The target is a Pseudomonadota protein of the enoyl-CoA hydratase/isomerase family, with this sequence: MSYRHLILDIDRSRHVATITLNKPERLNAIDQQDKTDIVDVLQTVQNDDDVWAIIWTGAGRGFCSGADLQGPVPHTTDESLNALLDEDTWVSHQGAALYAIDKPMIAAVNGVAAGAGFSLALCCDLRVGTSHSRFVTVFAERSLPPEGGMSFLLARIVGLSRAMDLCLTSRRVEADEAFRIGLLDRLVPEVN

The starting antibody Fv, numbered sequentially along each chain, is: VH: EVQLVESGGGLVKPGGSLRLSCAASGFTLRGRVMSWVRQTPEKRLEWVATIRQRGNLKYFPDSVQGRFTISRDNAKNSLYLQMNSLRAEDTAVYYCARLILNIPTLIMDSWGQGTTVTVSS VL: DIVMTQTPLSLSVTPGQPASISCKSSQSLVRYAGYNFLNWYLQKPGQSPQLLIYLASNRFSGVPDRFSGSGSGTDFTLKISRVEAEDVGVYYCLQNLQYPQTFGGGTKVEIK

Predicted structure:
Amino acid sequence: MSYRHLILDIDRSRHVATITLNKPERLNAIDQQDKTDIVDVLQTVQNDDDVWAIIWTGAGRGFCSGADLQGPVPHTTDESLNALLDEDTWVSHQGAALYAIDKPMIAAVNGVAAGAGFSLALCCDLRVGTSHSRFVTVFAERSLPPEGGMSFLLARIVGLSRAMDLCLTSRRVEADEAFRIGLLDRLVPEVN
Amino acid sequence: EVQLVESGGGLVKPGGSLRLSCAASGFTLRGRVMSWVRQTPEKRLEWVATIRQRGNLKYFPDSVQGRFTISRDNAKNSLYLQMNSLRAEDTAVYYCARLILNIPTLIMDSWGQGTTVTVSS
Amino acid sequence: DIVMTQTPLSLSVTPGQPASISCKSSQSLVRYAGYNFLNWYLQKPGQSPQLLIYLASNRFSGVPDRFSGSGSGTDFTLKISRVEAEDVGVYYCLQNLQYPQTFGGGTKVEIK
Repeated sequence: MSYRHLILDIDRSRHVATITLNKPERLNAIDQQDKTDIVDVLQTVQNDDDVWAIIWTGAGRGFCSGADLQGPVPHTTDESLNALLDEDTWVSHQGAALYAIDKPMIAAVNGVAAGAGFSLALCCDLRVGTSHSRFVTVFAERSLPPEGGMSFLLARIVGLSRAMDLCLTSRRVEADEAFRIGLLDRLVPEVN
Repeated sequence: EVQLVESGGGLVKPGGSLRLSCAASGFTLRGRVMSWVRQTPEKRLEWVATIRQRGNLKYFPDSVQGRFTISRDNAKNSLYLQMNSLRAEDTAVYYCARLILNIPTLIMDSWGQGTTVTVSS
Repeated sequence: DIVMTQTPLSLSVTPGQPASISCKSSQSLVRYAGYNFLNWYLQKPGQSPQLLIYLASNRFSGVPDRFSGSGSGTDFTLKISRVEAEDVGVYYCLQNLQYPQTFGGGTKVEIK
């Protein structure tokens, strides 16, 4: 498969697919074509019998900084700016896709995970990071959807009180705190 | 070619137990969502179990919860349904089905031929 | 539980004529900004069920274009534009929005 801003690498001997977000100059921010490519790569790996586990990571210094709003906006779209920025729309569509995957997913959080990037990491079963890992919520919405929005997934991982703190304050969580509160399952040494 | 072959059906008295098997070929069971669906004598279809590898999650309707268990053996490429405390209303043809991802949904794209379970005095 | 109601219970159709099957759900099947979680299956005589339509309107691979699905929310329709002899069997709708997944009661289609 050839993608504009994704790299799919399947190690068929180890049965592991690695999906790398590859727009490092934009901290791997996701535009509309990237969302389409994410759907396609997820179908590909779920339906490939040689893939038993999936690793997500980012190229360069970041994991995924969220939505890329500098991409082209079609002149004929009726979507409001608020709809284009709505992380709940992203979580609803891509969250259903990530939930439908029935193979273990590990986020190798090599740097910043913000907005949609944070949501992607939360949809994985495990998160592994380095001292450069950091997490940032950028939600405009304050309510938690009952069927599994980002705040619901976050509460399952770190507990309701910490999830509410992060969602309401939109504060940055650095790697050591992320490991301490259970947001990172492993903290590994950086390799030069 | 994808094939699913159920076996283990038969006649059993109320309160008895049976273990159904589903042998898969043409695909690898590992990493696939699998379900059991039964068809009653009245030709009604009823979902009875789903197993997901991710999170080791198993789902059942209330009608069989606590009586049926679902399992898989990835090395043997086989799916199992253990049915305990059987009742007359469990009489049906039991199908296993593979689910494939067509985002955002999972669909049952392949079904076995079925195995008949009869629960009768 | 979501109750699925199919009508009619049976159809007797002259070959080449259209057929229409209704499926109604007790709750909306819409989620994730417009997806309808409704599927249609056909069980031909002596066979196991086979998928025809998913997400209310998408034909599964290999399904002839004479089959079409439509509807949204709680009201769904399967249409066969020209019924052929191979279309005989029992048609089922299925909601897979939430557990327990539930089927309609079935619609038997026969040739006159």

All structures and binding effects described here are computed predictions; none come from measurements.

With heavy-chain Arg30→Leu, Ile103→Gly and Pro104→Phe together, the interface is predicted to become weaker. In the starting design, Arg30 lies against target Trp52 and Pro104 grazes target Ala96. Ile103 covers target Val39, Gln43 and Ala97 and hydrogen-bonds to Gln43 through its backbone. The variant has no reliable binding mode, and the blame cannot be assigned to any one substitution.

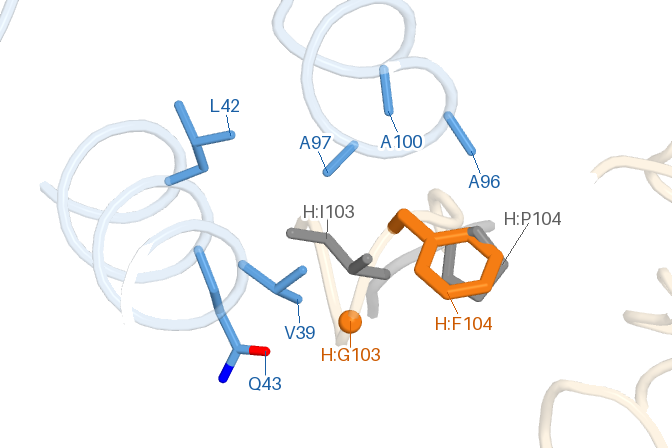
Heavy-chain Ile103→Gly and Pro104→Phe near target Val39, Gln43, Ala96 and Ala97, with old side chains gray, new ones orange and target residues blue. In every panel, a dashed line is a polar contact in that particular model; a bond that most other predictions lack is treated as absent in the text.

Our model estimates that heavy-chain Arg30→Phe, on its own, diminishes binding. A phenyl ring might seem a natural partner for target Trp52, but the antibody no longer settles convincingly on the target. Arginine's flexible chain and flat, charged tip may suit the indole better than a purely hydrophobic group does.

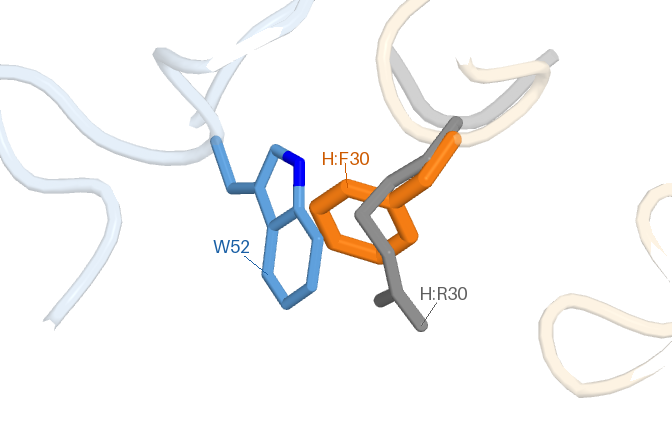
Heavy-chain Arg30→Phe beside target Trp52.

Heavy-chain Ile103→Val helps predicted binding. Valine keeps the contacts with target Val39, Gln43 and Ala97, including the backbone hydrogen bond. Elsewhere, light-chain Tyr35 comes against target His93, while heavy-chain Arg32 loses a hydrogen bond to target Asn47. The smaller branched side chain perhaps lets CDR-H3 sit more comfortably on this helical surface. This becomes the best design so far.

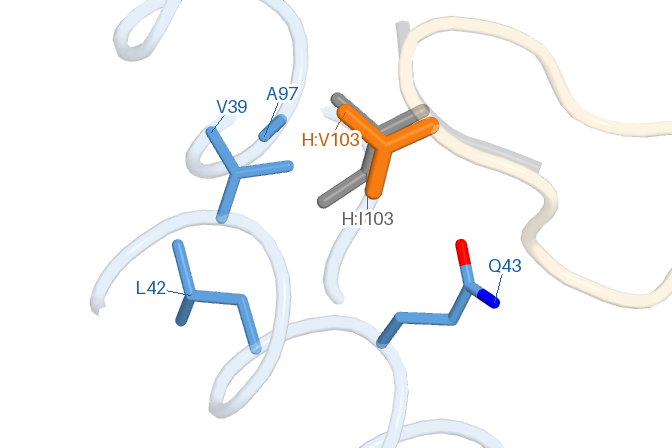
Heavy-chain Ile103→Val among target Val39, Leu42, Gln43 and Ala97.

Under light-chain Tyr35→Phe, the interface is expected to become much weaker. Tyr35 rests against target His93, and without its hydroxyl no dependable pose emerges. That ring contact alone does not explain so large a loss, though it suggests a role for the polar tip. Tyrosine stays.

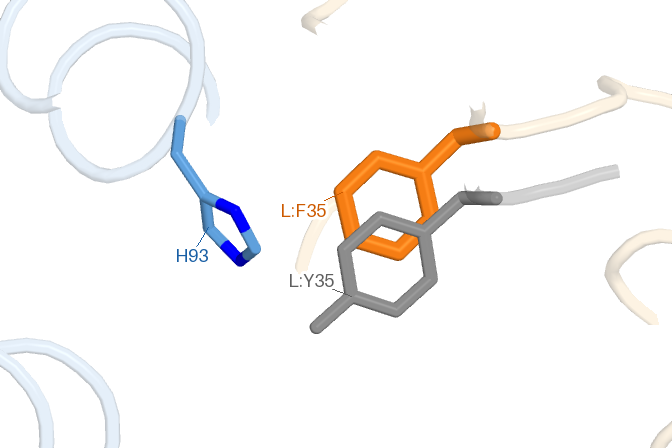
Light-chain Tyr35→Phe next to target His93.

The model estimates that heavy-chain Arg32→Lys sharply diminishes binding. Arg32 forms a salt bridge with target Asp49, lies along target Asn47 and hydrogen-bonds to its backbone. Lysine preserves the charge, yet the placement of the antibody becomes uncertain. Reaching both residues probably takes the broad guanidinium group, which can donate hydrogen bonds in several directions.

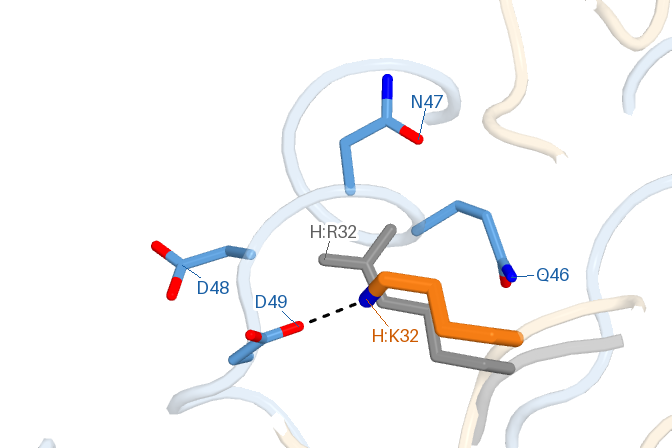
Heavy-chain Arg32→Lys with target Gln46, Asn47, Asp48 and Asp49.

Binding is next evaluated for heavy-chain Gly31→Gln, which is predicted to hurt it. Gly31 comes close enough to hydrogen-bond to target Gln46 through its backbone, whereas the glutamine variant finds no well-defined fit. There may be too little room here for a long side chain.

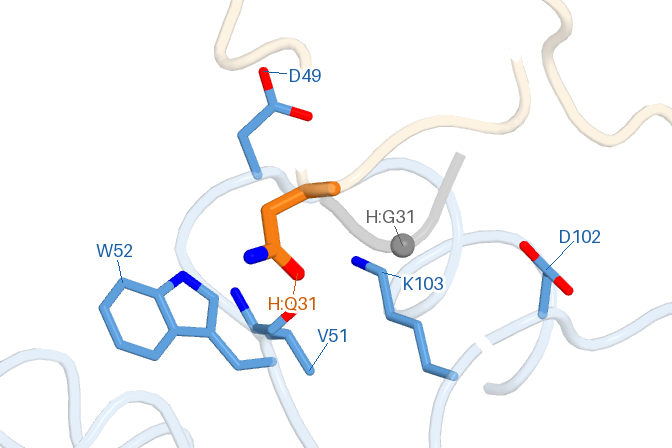
Heavy-chain Gly31→Gln near target Asp49, Val51, Trp52, Asp102 and Lys103.

With heavy-chain Thr28→Asn, the modelled interface becomes neither stronger nor weaker. Both residues touch target Asp49 and make the same backbone hydrogen bond to it, which presumably depends little on the side chain. Threonine is retained.

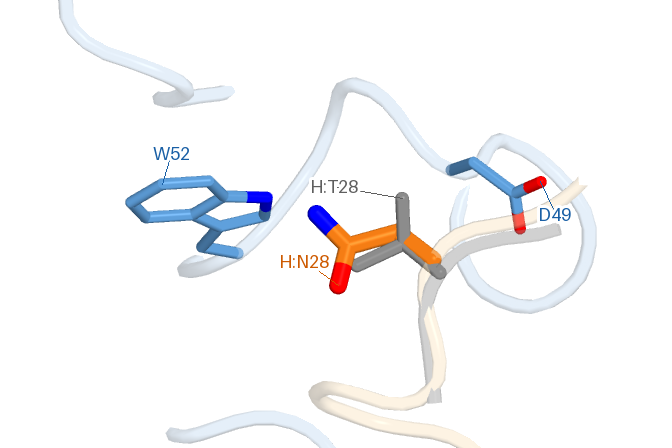
Heavy-chain Thr28→Asn near target Asp49 and Trp52.

Our model estimates that heavy-chain Arg52→Leu greatly reduces binding. Arg52 pairs with target Asp102 in a salt bridge and hydrogen-bonds to the backbone of target Tyr99 and Ile101. Leucine can do neither, and the complex is no longer predicted with confidence. The carboxylate and exposed carbonyls where this helix ends seem poorly served by a hydrocarbon.

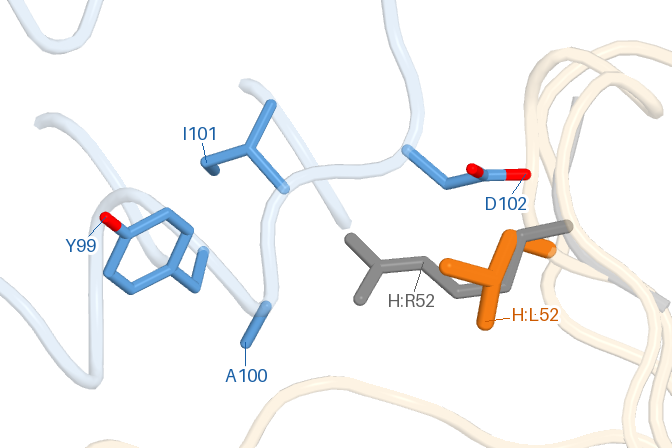
Heavy-chain Arg52→Leu, laid onto the earlier design's pose, with target Tyr99, Ala100, Ile101 and Asp102.

Heavy-chain Phe27→Asp hurts predicted binding badly. Phe27 only brushes target Asp49, so lost contact hardly explains why the variant cannot be placed reliably. A phenylalanine here commonly supports the fold of CDR-H1, and aspartate may remove that support while bringing a negative charge near Asp49.

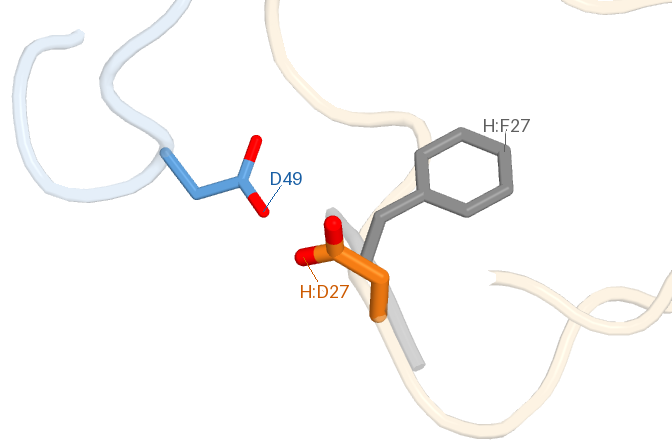
Heavy-chain Phe27→Asp, laid onto the earlier design's pose, near target Asp49.

Under heavy-chain Arg32→Val, the interface is predicted to become far weaker. Valine offers neither the salt bridge to target Asp49 nor the side-chain hydrogen bond to the backbone of target Asn47, and no credible pose results. Taken with the lysine variant, this points to a need for arginine's reach and geometry as well as its charge.

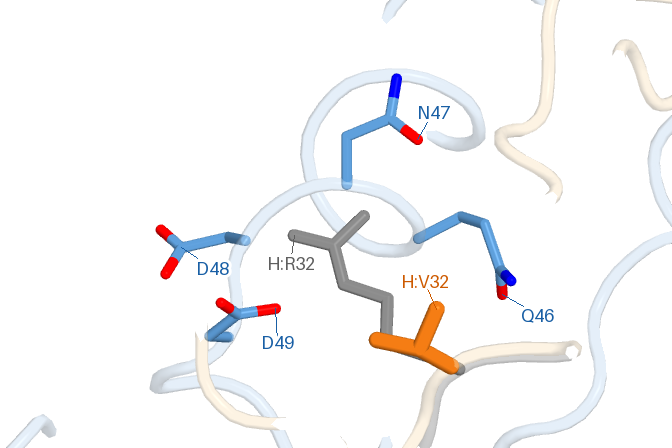
Heavy-chain Arg32→Val with target Gln46, Asn47, Asp48 and Asp49.

The model estimates that heavy-chain Arg54→Tyr severely diminishes binding. Arg54 reaches past target Asp102 to a salt bridge with target Asp125, and hydrogen-bonds to the backbone of target Leu98, Ile101 and Cys123. With tyrosine, the binding mode is unresolved. A rigid, neutral ring is probably a poor match for a site so rich in oxygen acceptors.

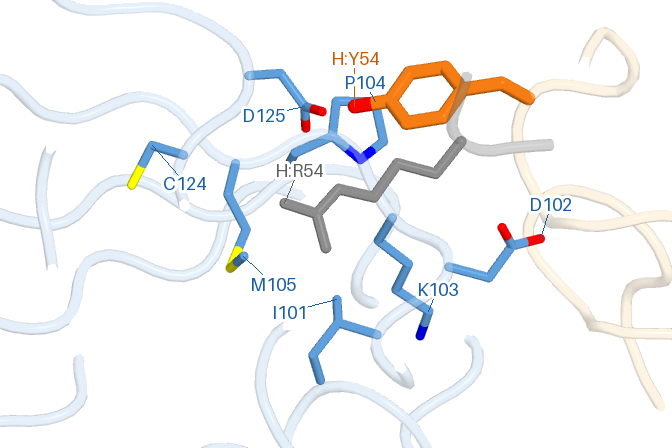
Heavy-chain Arg54→Tyr, laid onto the earlier design's pose, near target Ile101, Asp102, Lys103 and Asp125.

When binding is evaluated for heavy-chain Leu106→Tyr, the prediction improves greatly. Leucine touches only target Ala100. Tyrosine keeps that contact, extends to target Gln46, and hydrogen-bonds to Gln46 and the backbone of target Ala100 and Asp102. A ring with a polar tip appears to suit this meeting of hydrophobic and polar surfaces.

Heavy-chain Gln53 also gains a hydrogen bond to the backbone of target Trp52, and light-chain Tyr32 meets target Tyr99. In exchange, heavy-chain Gly31 loses its bond to target Gln46, and heavy-chain Arg52 its bonds to the target backbone. This is now the best design so far.

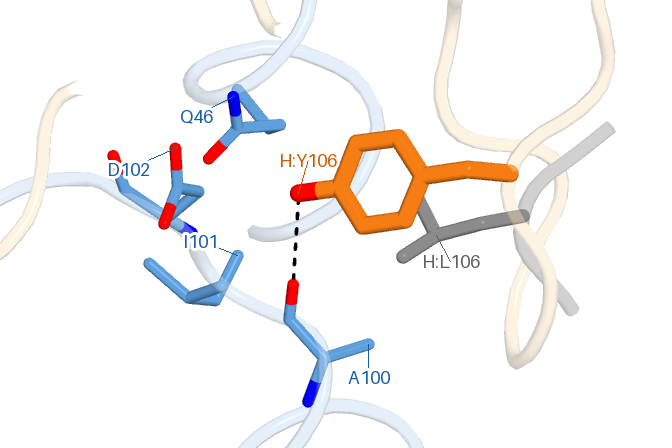
Heavy-chain Leu106→Tyr among target Gln46, Ala100, Ile101 and Asp102.

With heavy-chain Leu29→Val, Gln53→Trp and Pro104→Ile together, the interface is expected to become stronger. Position 29 makes no lasting contact before or after. Trp53 gives up glutamine's hydrogen bond to target Trp52 but spreads over target Trp52, Lys103 and Pro104, keeping its own backbone bond to target Asp102. Ile104 covers target Ala96 and Ala97, where proline met only Ala96.

Nearby, heavy-chain Leu101 gains contact with target Gln43, heavy-chain Val103 draws away from target Val39 and Gln43, and heavy-chain Arg54 stops resting on target Lys103. Added hydrophobic burial plausibly explains the gain, although no single substitution can be credited. All three are carried forward.

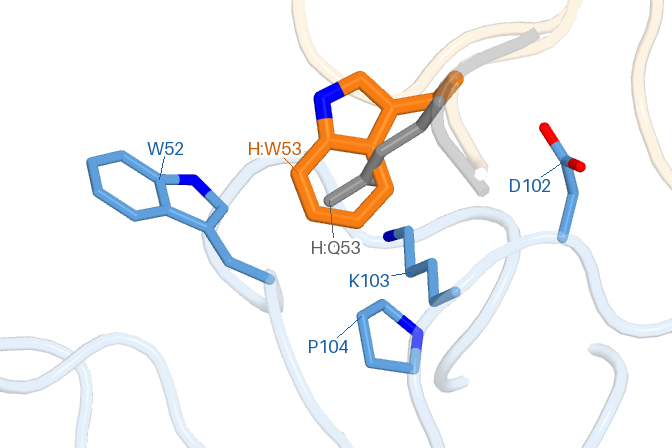
Heavy-chain Gln53→Trp with target Trp52, Asp102, Lys103 and Pro104.

Our model estimates that heavy-chain Gly31→Ser leaves binding about the same. Glycine now just skims target Gln46 and Lys103, and serine adds only glancing contacts with target Asp48, Asp49 and Val51. A small side chain seems to fit where the longer glutamine, in an earlier design, did not. Glycine is kept.

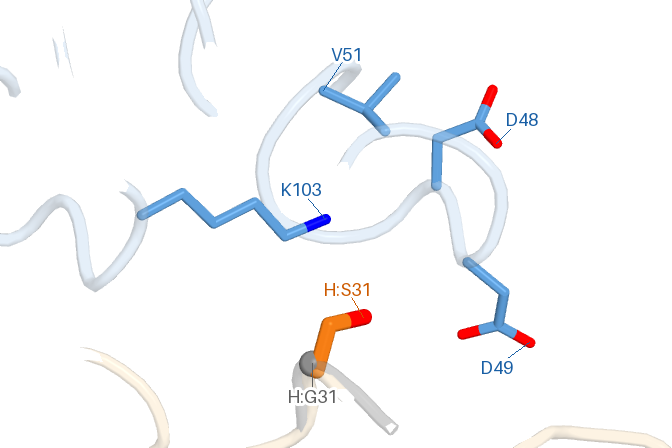
Heavy-chain Gly31→Ser near target Asp48, Asp49, Val51 and Lys103.

Heavy-chain Ile104→Phe hurts predicted binding. The ring adds target His93 to the contacts with Ala96 and Ala97, and heavy-chain Gly31 regains its bond to target Gln46. However, heavy-chain Tyr106 and light-chain Tyr35 lose hydrogen bonds to the backbone of target Asp102 and Ser92, respectively, and light-chain Tyr32 leaves target Tyr99. The extra bulk may push its neighbors out of register, and isoleucine stays.

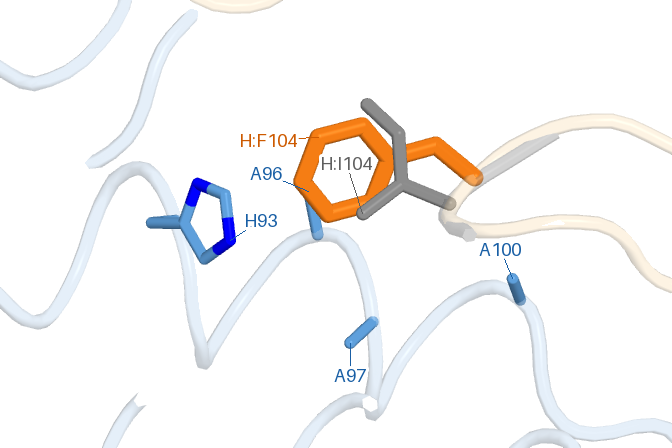
Heavy-chain Ile104→Phe against target His93, Ala96, Ala97 and Ala100.

Under heavy-chain Thr28→Val, the computed interface is essentially unchanged in strength. Valine keeps the backbone hydrogen bond to target Asp49 and rests against that residue, while heavy-chain Trp53 loses touch with target Trp52. As with asparagine, the main chain seems to do the work, so threonine remains.

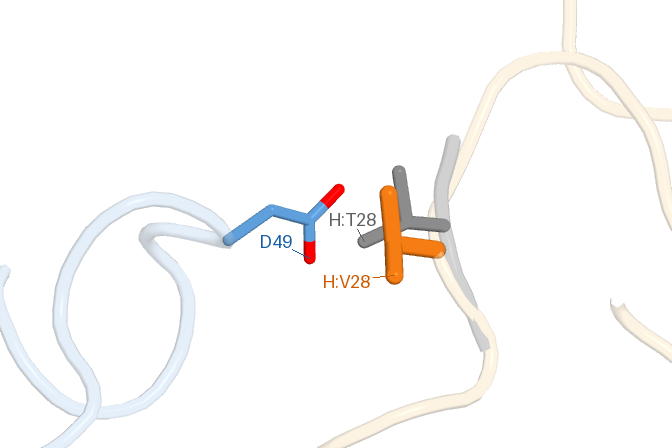
Heavy-chain Thr28→Val beside target Asp49.

The model estimates that heavy-chain Ile104→Val does not appreciably change binding. Valine still covers target Ala96 and Ala97, although heavy-chain Trp53 and Leu101 lose contact with target Trp52 and Ala100, respectively. Either branched side chain appears sufficient for these alanines, and isoleucine is retained.

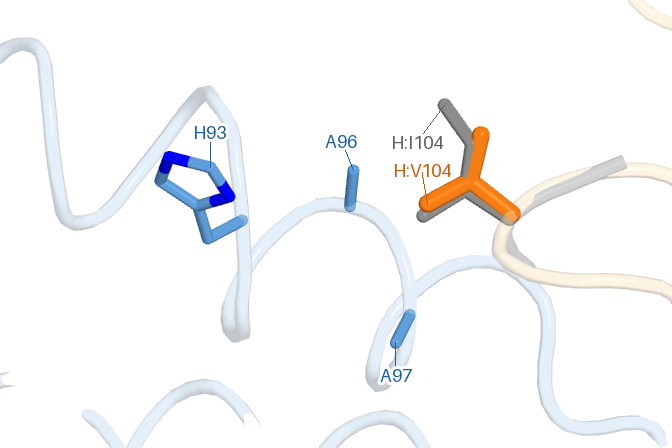
Heavy-chain Ile104→Val near target His93, Ala96 and Ala97.

The best design overall carries heavy-chain Leu29→Val, Gln53→Trp, Ile103→Val, Pro104→Ile and Leu106→Tyr. It has a confidently modelled interface and is predicted to bind far better than the starting design.

Its sequence is: VH: EVQLVESGGGLVKPGGSLRLSCAASGFTVRGRVMSWVRQTPEKRLEWVATIRWRGNLKYFPDSVQGRFTISRDNAKNSLYLQMNSLRAEDTAVYYCARLILNVITYIMDSWGQGTTVTVSS VL: DIVMTQTPLSLSVTPGQPASISCKSSQSLVRYAGYNFLNWYLQKPGQSPQLLIYLASNRFSGVPDRFSGSGSGTDFTLKISRVEAEDVGVYYCLQNLQYPQTFGGGTKVEIK

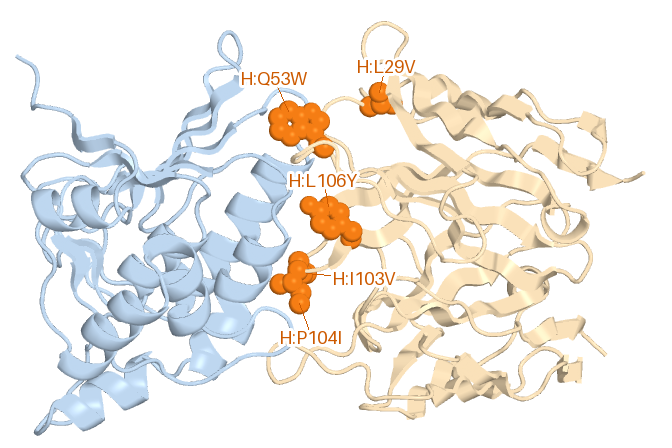
The final complex, with the target pale blue, the antibody pale orange and side chains that differ from the start as orange spheres.

Against this target, the predictions favor arginines facing the acidic loops: heavy-chain Arg32 at target Asn47 and Asp49, Arg52 at target Asp102, and Arg54 at target Asp125. They also favor keeping heavy-chain Arg30 against target Trp52 and heavy-chain Phe27 in CDR-H1.

On the helices, they favor compact, branched hydrophobic residues at heavy-chain 103 and 104, near target Gln43, Ala96 and Ala97, alongside heavy-chain Leu101 on target Gln46 and Ala100. Tyrosine is preferred at heavy-chain 106, bridging target Gln46 and the backbone around Ala100, and at light-chain 35, by target Ser92 and His93. Heavy-chain Trp53 fits over target Lys103 and Pro104, though its separate contribution is untested, and heavy-chain 28 tolerates threonine, asparagine or valine.

The predictions argue against replacing those arginines, even with lysine at heavy-chain 32, and against removing the hydroxyl of light-chain Tyr35. They also disfavor a negative charge at heavy-chain 27, a long side chain at heavy-chain 31 and a bulky ring at heavy-chain 104.